# Designing a minibinder against a Phenylobacterium response regulator

A leucine stands out from a helix of the target, a response regulator from Phenylobacterium sp., and the starting design gathers side chains from its second and third helices around it. That design is a minibinder of 69 residues. All the structures and effects on binding described here come from computation, and none from measurement.

Target sequence: MDLRLKPIVLVVEDEALIRMLAVSAFLDEGFEVLEVKHAAQARDVHGRATQVHLLFTDVSAPGEMNGIELAEELKARAPALQVIITSARPLLRAVDHLPATFVIKPYDAESVCKTGRALLAA

Starting binder: MSESEVESILEQLRELAERAAERGDGRRGRLIRRMYSSFAEPIRSGDEERVERFAERLKGFIRREARRQ

Here is the predicted structure of the unmutated complex.
Amino acid sequence: MDLRLKPIVLVVEDEALIRMLAVSAFLDEGFEVLEVKHAAQARDVHGRATQVHLLFTDVSAPGEMNGIELAEELKARAPALQVIITSARPLLRAVDHLPATFVIKPYDAESVCKTGRALLAA
Amino acid sequence: MSESEVESILEQLRELAERAAERGDGRRGRLIRRMYSSFAEPIRSGDEERVERFAERLKGFIRREARRQ
């Protein structure tokens, strides 16, 4: 991937402070950042022909669907989408068929964002 | 977490937001001010668990942001 291109990350997080910390970290790693509180908003943003390269979502994002369901839907629509899912619980091995990176909380925001950039460079 | 530690985090966020604005980075300054407001809310509501969680995340952010500015 051309590192001069500005990849777009979609951040899905209902807690405002946690969302802003993620936004700050992704901005520092050179991403353009789209942020939403709920999975339904994420579906809407993705469906408006905005090209999103990375989905960063909490597994427990509030609304009618969780972060795993959101990732499955968006990945089916755009198979090149890279996905990072965060969770407070170490039990996230139930989704063997979802090509996603799973990160246990608490996480180092800089490290996770660098992981996101590396996924896009692969 | 002590009240003086909470006050220190809030003051550092205020200072970092001001420094960002002084550098001409208004977007960064506004983002940090949003962090300040979001941290102040659970303090006012007495949500000690959220205050502790947010404080730990903010300490990491403050350290990193101070290096960048």

The leucine is the target's Leu17. With Met20 and Leu21 it forms a nonpolar patch, bordered by the acidic target residues Glu15, Asp28 and Glu110. Each variant makes one change to the running best, initially the starting design, and is compared with it.

## Helix 2 over the nonpolar patch

With glutamine in place of the binder's Met35, affinity for the target is estimated to be far lower than that of the running best. Methionine lies against the target's Leu17, Met20 and Leu21, whereas the variant cannot be placed on the target with any confidence. Glutamine has a similar length, but its amide needs hydrogen-bond partners that these side chains cannot supply. The likely problem is a polar group in a greasy setting, and Met35 stays.

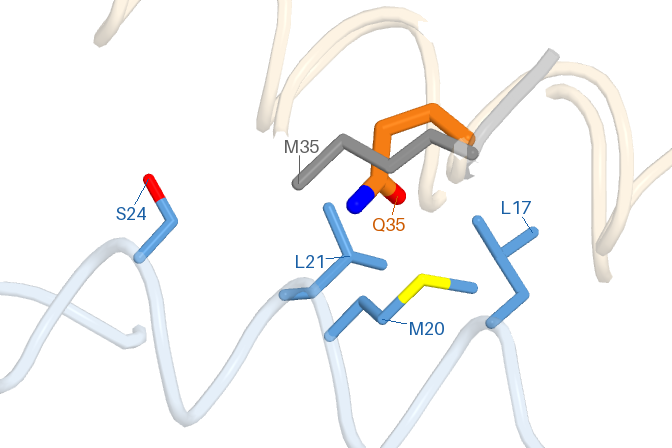
Glutamine (orange) in place of Met35 (gray), overlaid on the earlier pose, with the target's Leu17, Met20, Leu21 and Ser24 in blue. Only one of the repeated predictions is pictured each time, with dashes for its possible hydrogen bonds; the discussion ignores those that don't recur across predictions.

Glutamate in place of the binder's Ser38 is evaluated for its effect on binding, and the prediction is favorable. Serine touches only Leu17 of the target, while glutamate also reaches Ala16 and Met20. A charged side chain still has a nonpolar stem, and that extra length probably lets it cover more of the patch. This variant becomes the running best.

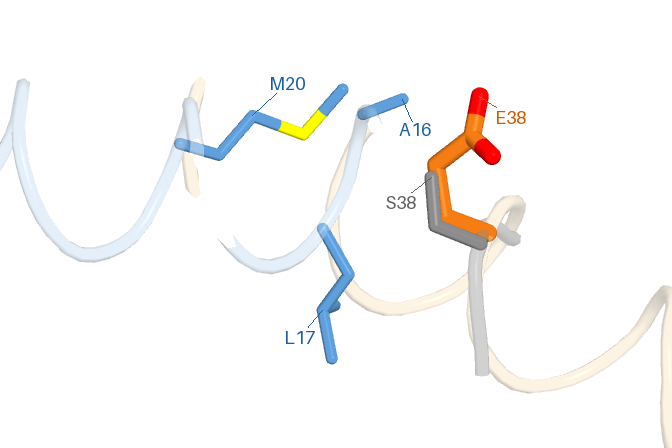
Glutamate in place of Ser38, with the target's Ala16, Leu17 and Met20.

## The near end of helix 2

Glutamate in place of the binder's Arg27 probably makes no difference to modelled binding. Neither side chain keeps a lasting contact with the target, which may be why even a reversal of charge goes unnoticed. Arg27 is retained.

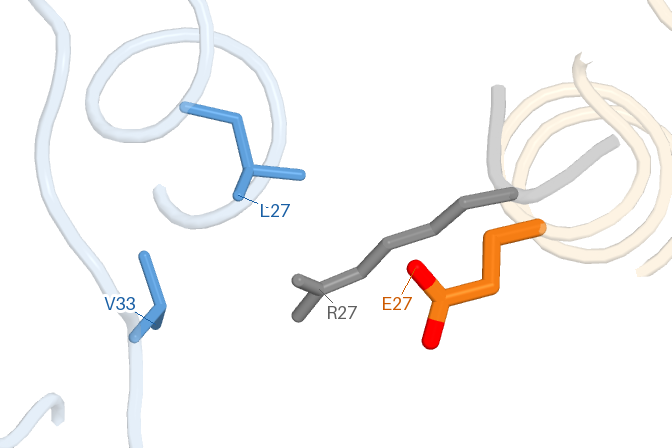
Glutamate in place of the binder's Arg27, with the target's Leu27 and Val33.

For threonine in place of the binder's Arg28, the estimated affinity is lower than that of the running best. Arginine donates a hydrogen bond to the target's Ser24 and forms a salt bridge with the target's Asp28. Threonine, short and uncharged, holds on to neither, and the binder settles in a different position. This suggests that Arg28 helps to orient the helix, and it is kept.

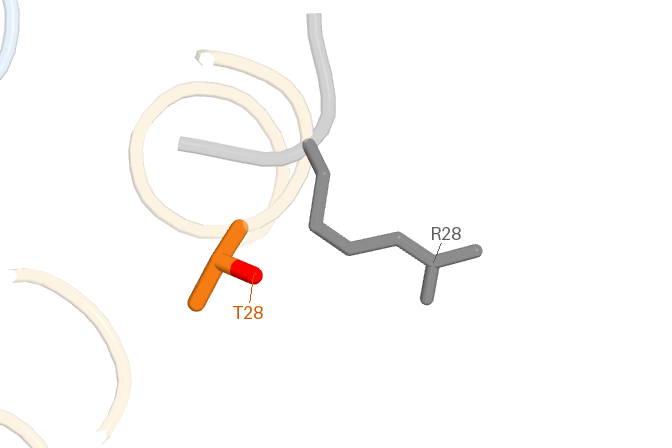
Threonine in place of Arg28, with the old binder overlaid on the new pose.

## The middle of helix 3

When phenylalanine in place of the binder's Arg57 is assessed, the computed effect on binding is favorable. Arginine rests against the target's Ile18 and Leu21. The ring keeps those contacts and adds Lys105, Pro106 and Tyr107 in a target loop. Nearby, the binder's Glu56 now meets Pro106, and its Leu58 meets Leu21.

A flat, nonpolar ring appears to fill the space between the target's helix and loop better than a flexible, charged chain. Phe57 joins Glu38 in the running best.

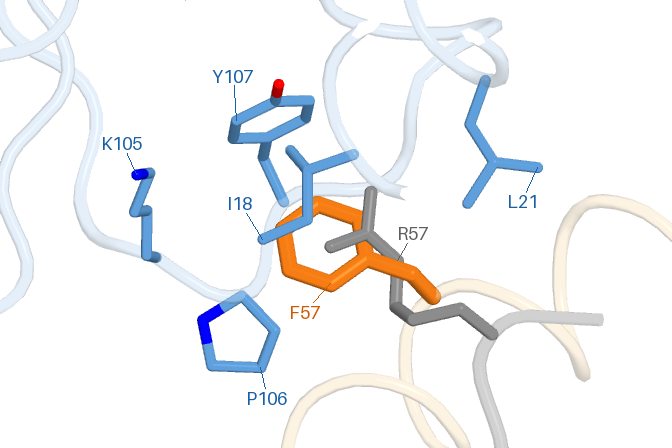
Phenylalanine in place of Arg57, with the target's Ile18, Leu21, Lys105, Pro106 and Tyr107.

## Around the rim of the interface

Glutamine in place of the binder's Glu38 is expected to leave binding about the same. In the current model glutamate touches the target's Leu17 and Met20, and glutamine touches just Leu17. Since the two are alike in size, the earlier gain over serine seems to owe more to length than to negative charge. Glu38 remains.

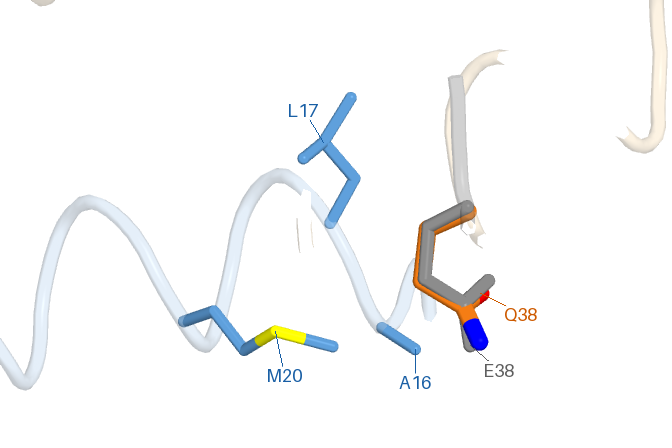
Glutamine in place of Glu38, with the target's Ala16, Leu17 and Met20.

The variant with lysine in place of the binder's Arg27 has an estimated affinity close to that of the running best. Like arginine and glutamate, lysine finds no regular partner on the target. The position looks indifferent to the sign of its charge, and the change is not carried forward.

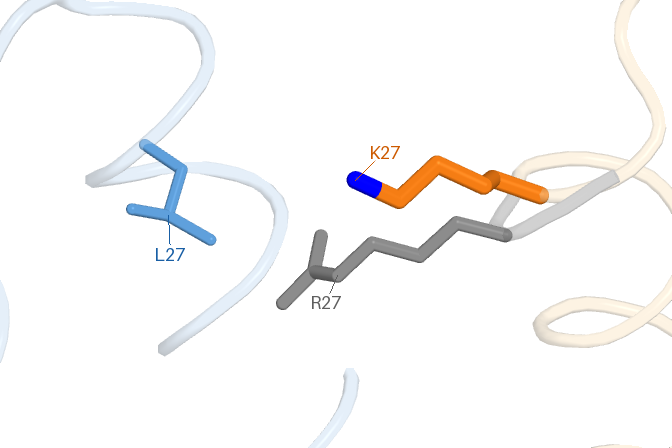
Lysine in place of the binder's Arg27, with the target's Leu27.

Lysine in place of the binder's Arg67, near the end of helix 3, is evaluated next, and the predicted effect on binding is neutral. In the running best, arginine forms a salt bridge with the target's Glu110, which lysine does not sustain despite its matching charge. Salt bridges at a rim often contribute little because water competes for both partners, and that may apply here. Arg67 stays.

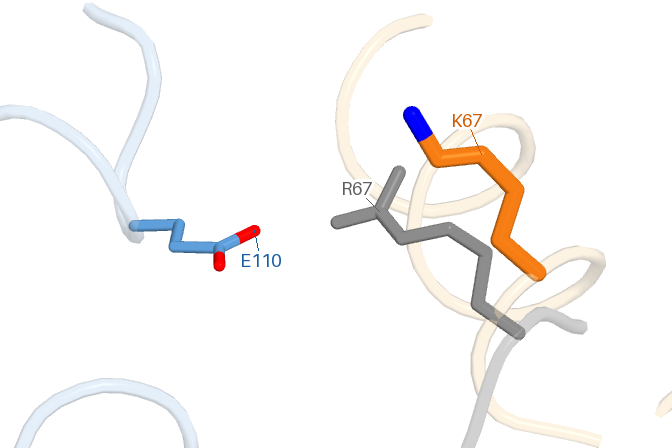
Lysine in place of Arg67, with the target's Glu110.

## Helix 3 beside the target's Glu15

Alanine in place of the binder's Phe54 is predicted to impair binding severely. The ring lies across the target's Glu15, Leu17 and Ile18, while alanine only grazes Leu17. The losses also spread: the binder's Arg28 gives up its hydrogen bond to Ser24, its Leu58 leaves Leu21, and its Arg67 parts from Glu110. Removing so much side chain plausibly leaves a gap and loosens the surrounding fit. Phe54 is kept.

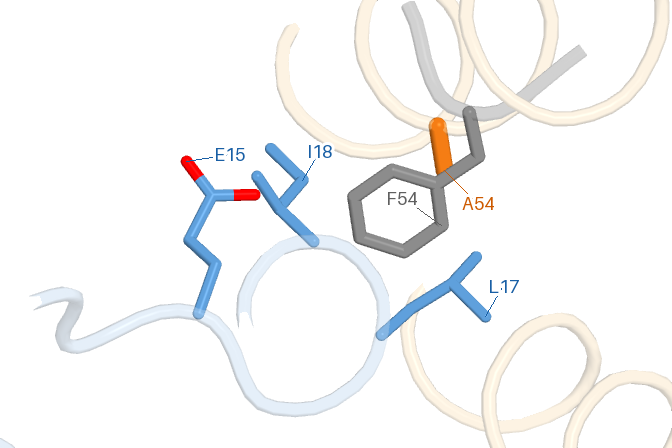
Alanine in place of Phe54, with the target's Glu15, Leu17 and Ile18.

With glutamine in place of the binder's Arg50, affinity is estimated to fall below that of the running best. Arginine makes a salt bridge with the target's Glu15, which glutamine hardly reaches. The shorter, neutral amide seems a poor substitute for a positive charge facing this carboxylate, so the running best is unchanged.

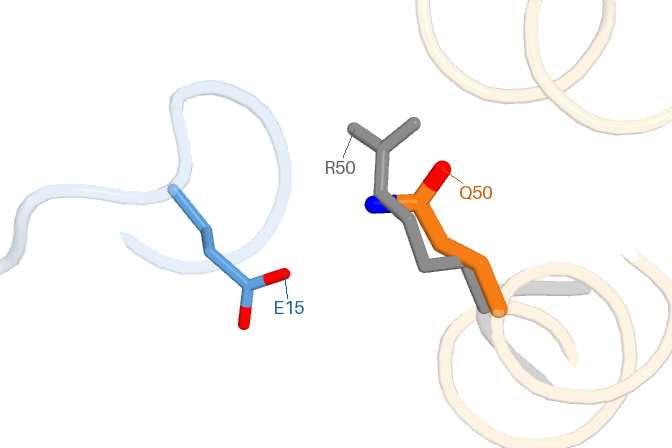
Glutamine in place of Arg50, with the target's Glu15.

For leucine in place of the same Arg50, the computed verdict on binding is strongly unfavorable. The salt bridge to the target's Glu15 disappears, leucine makes no consistent contact of its own, and the binder docks differently. Glutamine can at least offer a polar group to an acid, while leucine offers neither charge nor hydrogen bonding, which may explain the larger loss. Arg50 again stays.

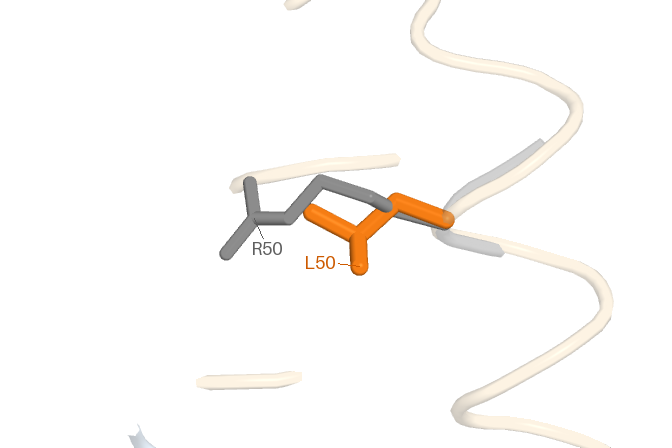
Leucine in place of Arg50, with the old binder overlaid on the new pose.

Glutamine in place of the binder's Phe54 probably has little effect on predicted binding. Of the ring's contacts with the target, glutamine keeps Leu17, loses Ile18 and turns the packing against Glu15 into a hydrogen bond. Meanwhile the binder's Arg50 loses its salt bridge to Glu15.

Set beside alanine, this result suggests that position 54 needs enough reach to engage the target, but need not be aromatic. The new hydrogen bond may make up for the lost contacts, including that of Arg50. The running best keeps Phe54.

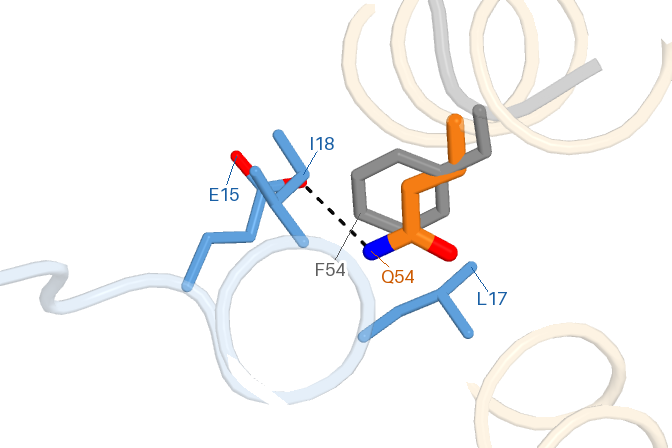
Glutamine in place of Phe54, with the target's Glu15, Leu17 and Ile18.

## Between the target's helix and loop

The variant with tryptophan in place of the binder's Phe57 has a far lower estimated affinity than the running best. Tryptophan still touches the target's Ile18, Leu21, Pro106 and Tyr107, but not Lys105. Elsewhere the binder's Phe54 loses Ile18, its Leu58 loses Leu21 and its Arg67 loses the bridge to Glu110, although its Leu31 gains a contact with Ser24.

The bigger ring may be too bulky for this space, shifting its neighbors away from their partners. A site that welcomes one aromatic residue need not welcome a larger one. Phe57 remains.

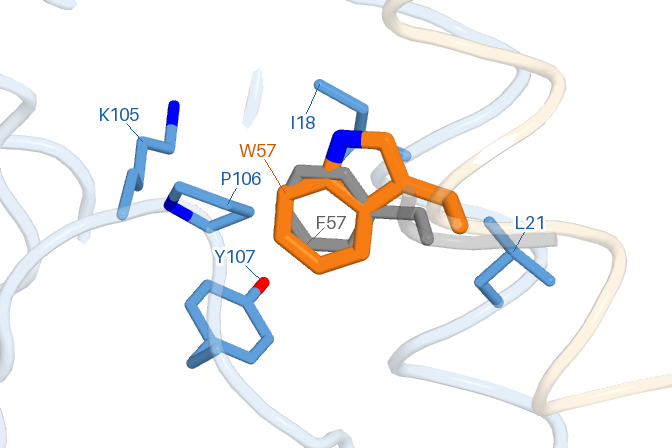
Tryptophan in place of Phe57, with the target's Ile18, Leu21, Lys105, Pro106 and Tyr107.

Isoleucine in place of the binder's Leu58 is assessed for binding, and the prediction is unfavorable. Leucine spans the target's Leu17 and Leu21, whereas isoleucine touches only Leu17, and the bridge from the binder's Arg67 to Glu110 also goes. The two residues are isomers, so shape is the likely cause: isoleucine branches closer to the backbone and is somewhat less at home in a helix. Leu58 is retained.

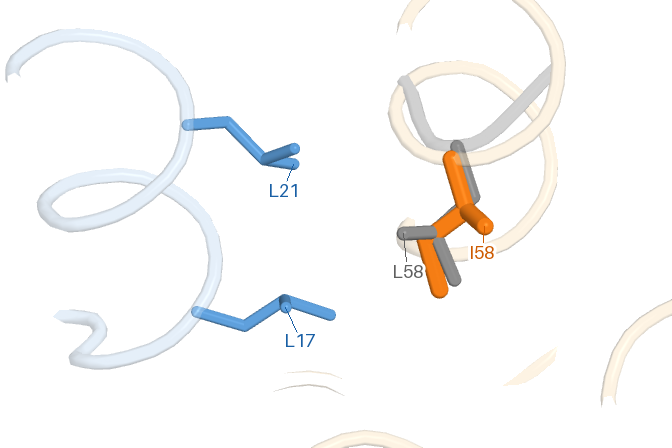
Isoleucine in place of Leu58, with the target's Leu17 and Leu21.

Leucine in place of the binder's Arg53 is expected to improve binding. Arginine forms a salt bridge with the target's Glu15. Leucine gives this up and nestles against the target's Ile18, Lys105 and Pro106, extending the nonpolar surface beside the binder's Phe57.

The same substitution fares badly at position 50, where leucine finds nothing to rest on. Here it has a surface within reach, and Arg50 still pairs with Glu15, which probably makes the trade worthwhile. Leu53 enters the running best.

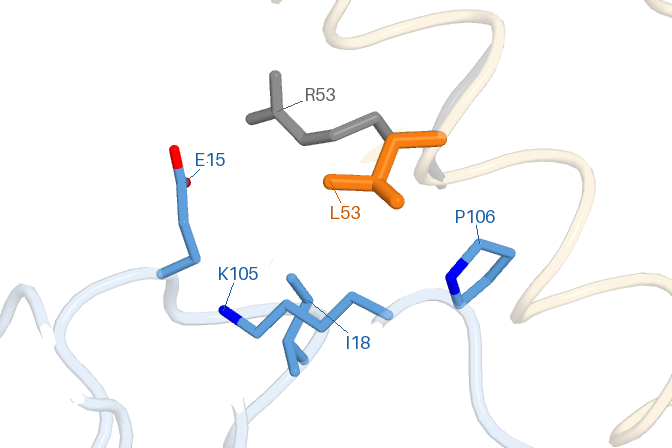
Leucine in place of Arg53, with the target's Glu15, Ile18, Lys105 and Pro106.

With threonine in place of the binder's Glu56, estimated affinity stays near that of the running best. Both side chains touch the target's Pro106, so this contact does not seem to depend on charge. The binder's Phe57 loses touch with Lys105 at no evident cost, which suggests that this loss alone does not explain the tryptophan result. Glu56 stays.

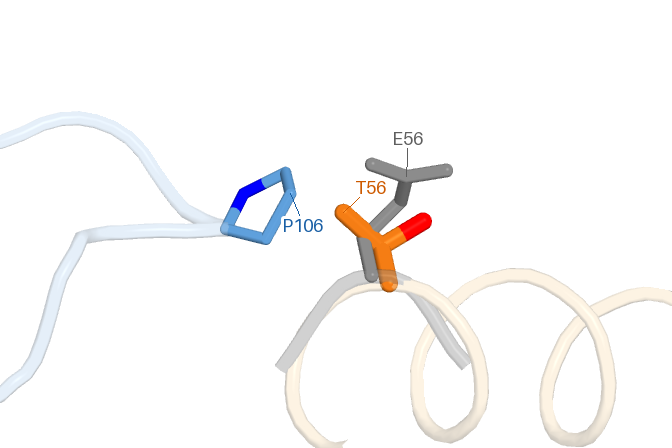
Threonine in place of Glu56, with the target's Pro106.

## Helix 3 beside the target's Asp28

Valine in place of the binder's Arg68 is evaluated for its effect on binding, and the computed call is neutral. Arginine forms a salt bridge with the target's Asp28, while valine has no persistent contact. Position 68 is next to the chain's end, where helices tend to fray, and the binder's Arg28 also pairs with that aspartate. Either could make this bridge dispensable. The change is not adopted.

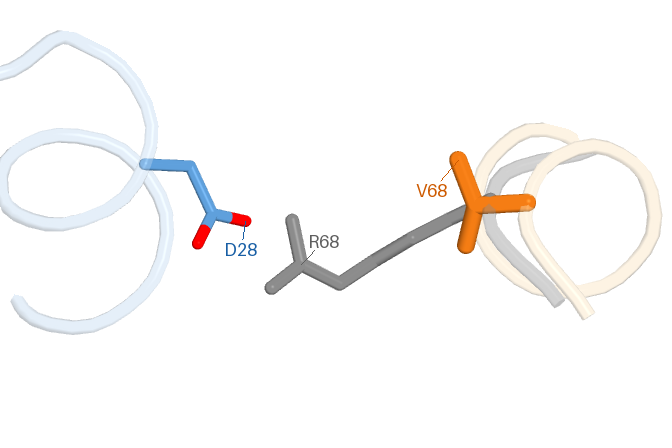
Valine in place of Arg68, with the target's Asp28.

## The interface as a whole

The best design overall has glutamate in place of Ser38, leucine in place of Arg53 and phenylalanine in place of Arg57. It is predicted to bind far better than the starting design, and its interface is modelled with confidence.

Final binder: MSESEVESILEQLRELAERAAERGDGRRGRLIRRMYSEFAEPIRSGDEERVELFAEFLKGFIRREARRQ

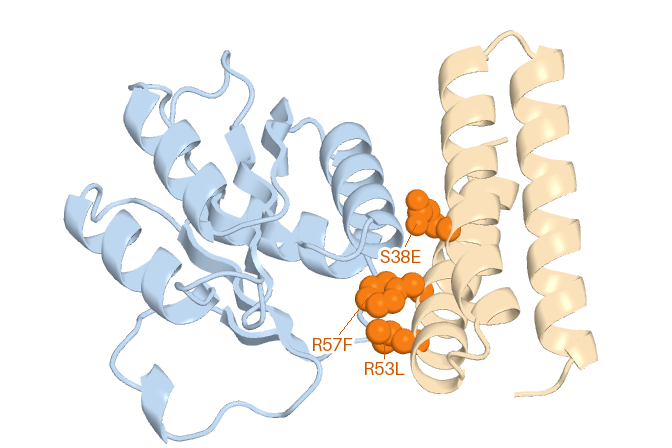
The whole final complex, with the target in pale blue, the binder in pale orange and the side chains that differ from the start as orange spheres.

The predictions favor a binder that covers the target's Leu17, Met20 and Leu21 with well-fitted nonpolar side chains, notably methionine at position 35 and leucine at 58. The binder's Leu31 and Phe61 also touch this patch, though no variant tests them. Positions 38 and 54 appear to need reach, with glutamate or glutamine serving at 38, and phenylalanine or glutamine at 54. Between the target's Ile18 and its loop from Lys105 to Tyr107, the preferred residues are leucine at 53 and phenylalanine at 57.

Around this center, the predictions favor arginine at binder position 28, facing the target's Ser24 and Asp28, and at 50, facing Glu15. The salt bridges from positions 67 and 68 can each be spared, and positions 27 and 56 tolerate the changes tried. What the predictions advise against is a polar amide at 35, a very small residue at 54, a ring as large as tryptophan at 57, branching near the backbone at 58, and a shorter, uncharged replacement for Arg28 or Arg50.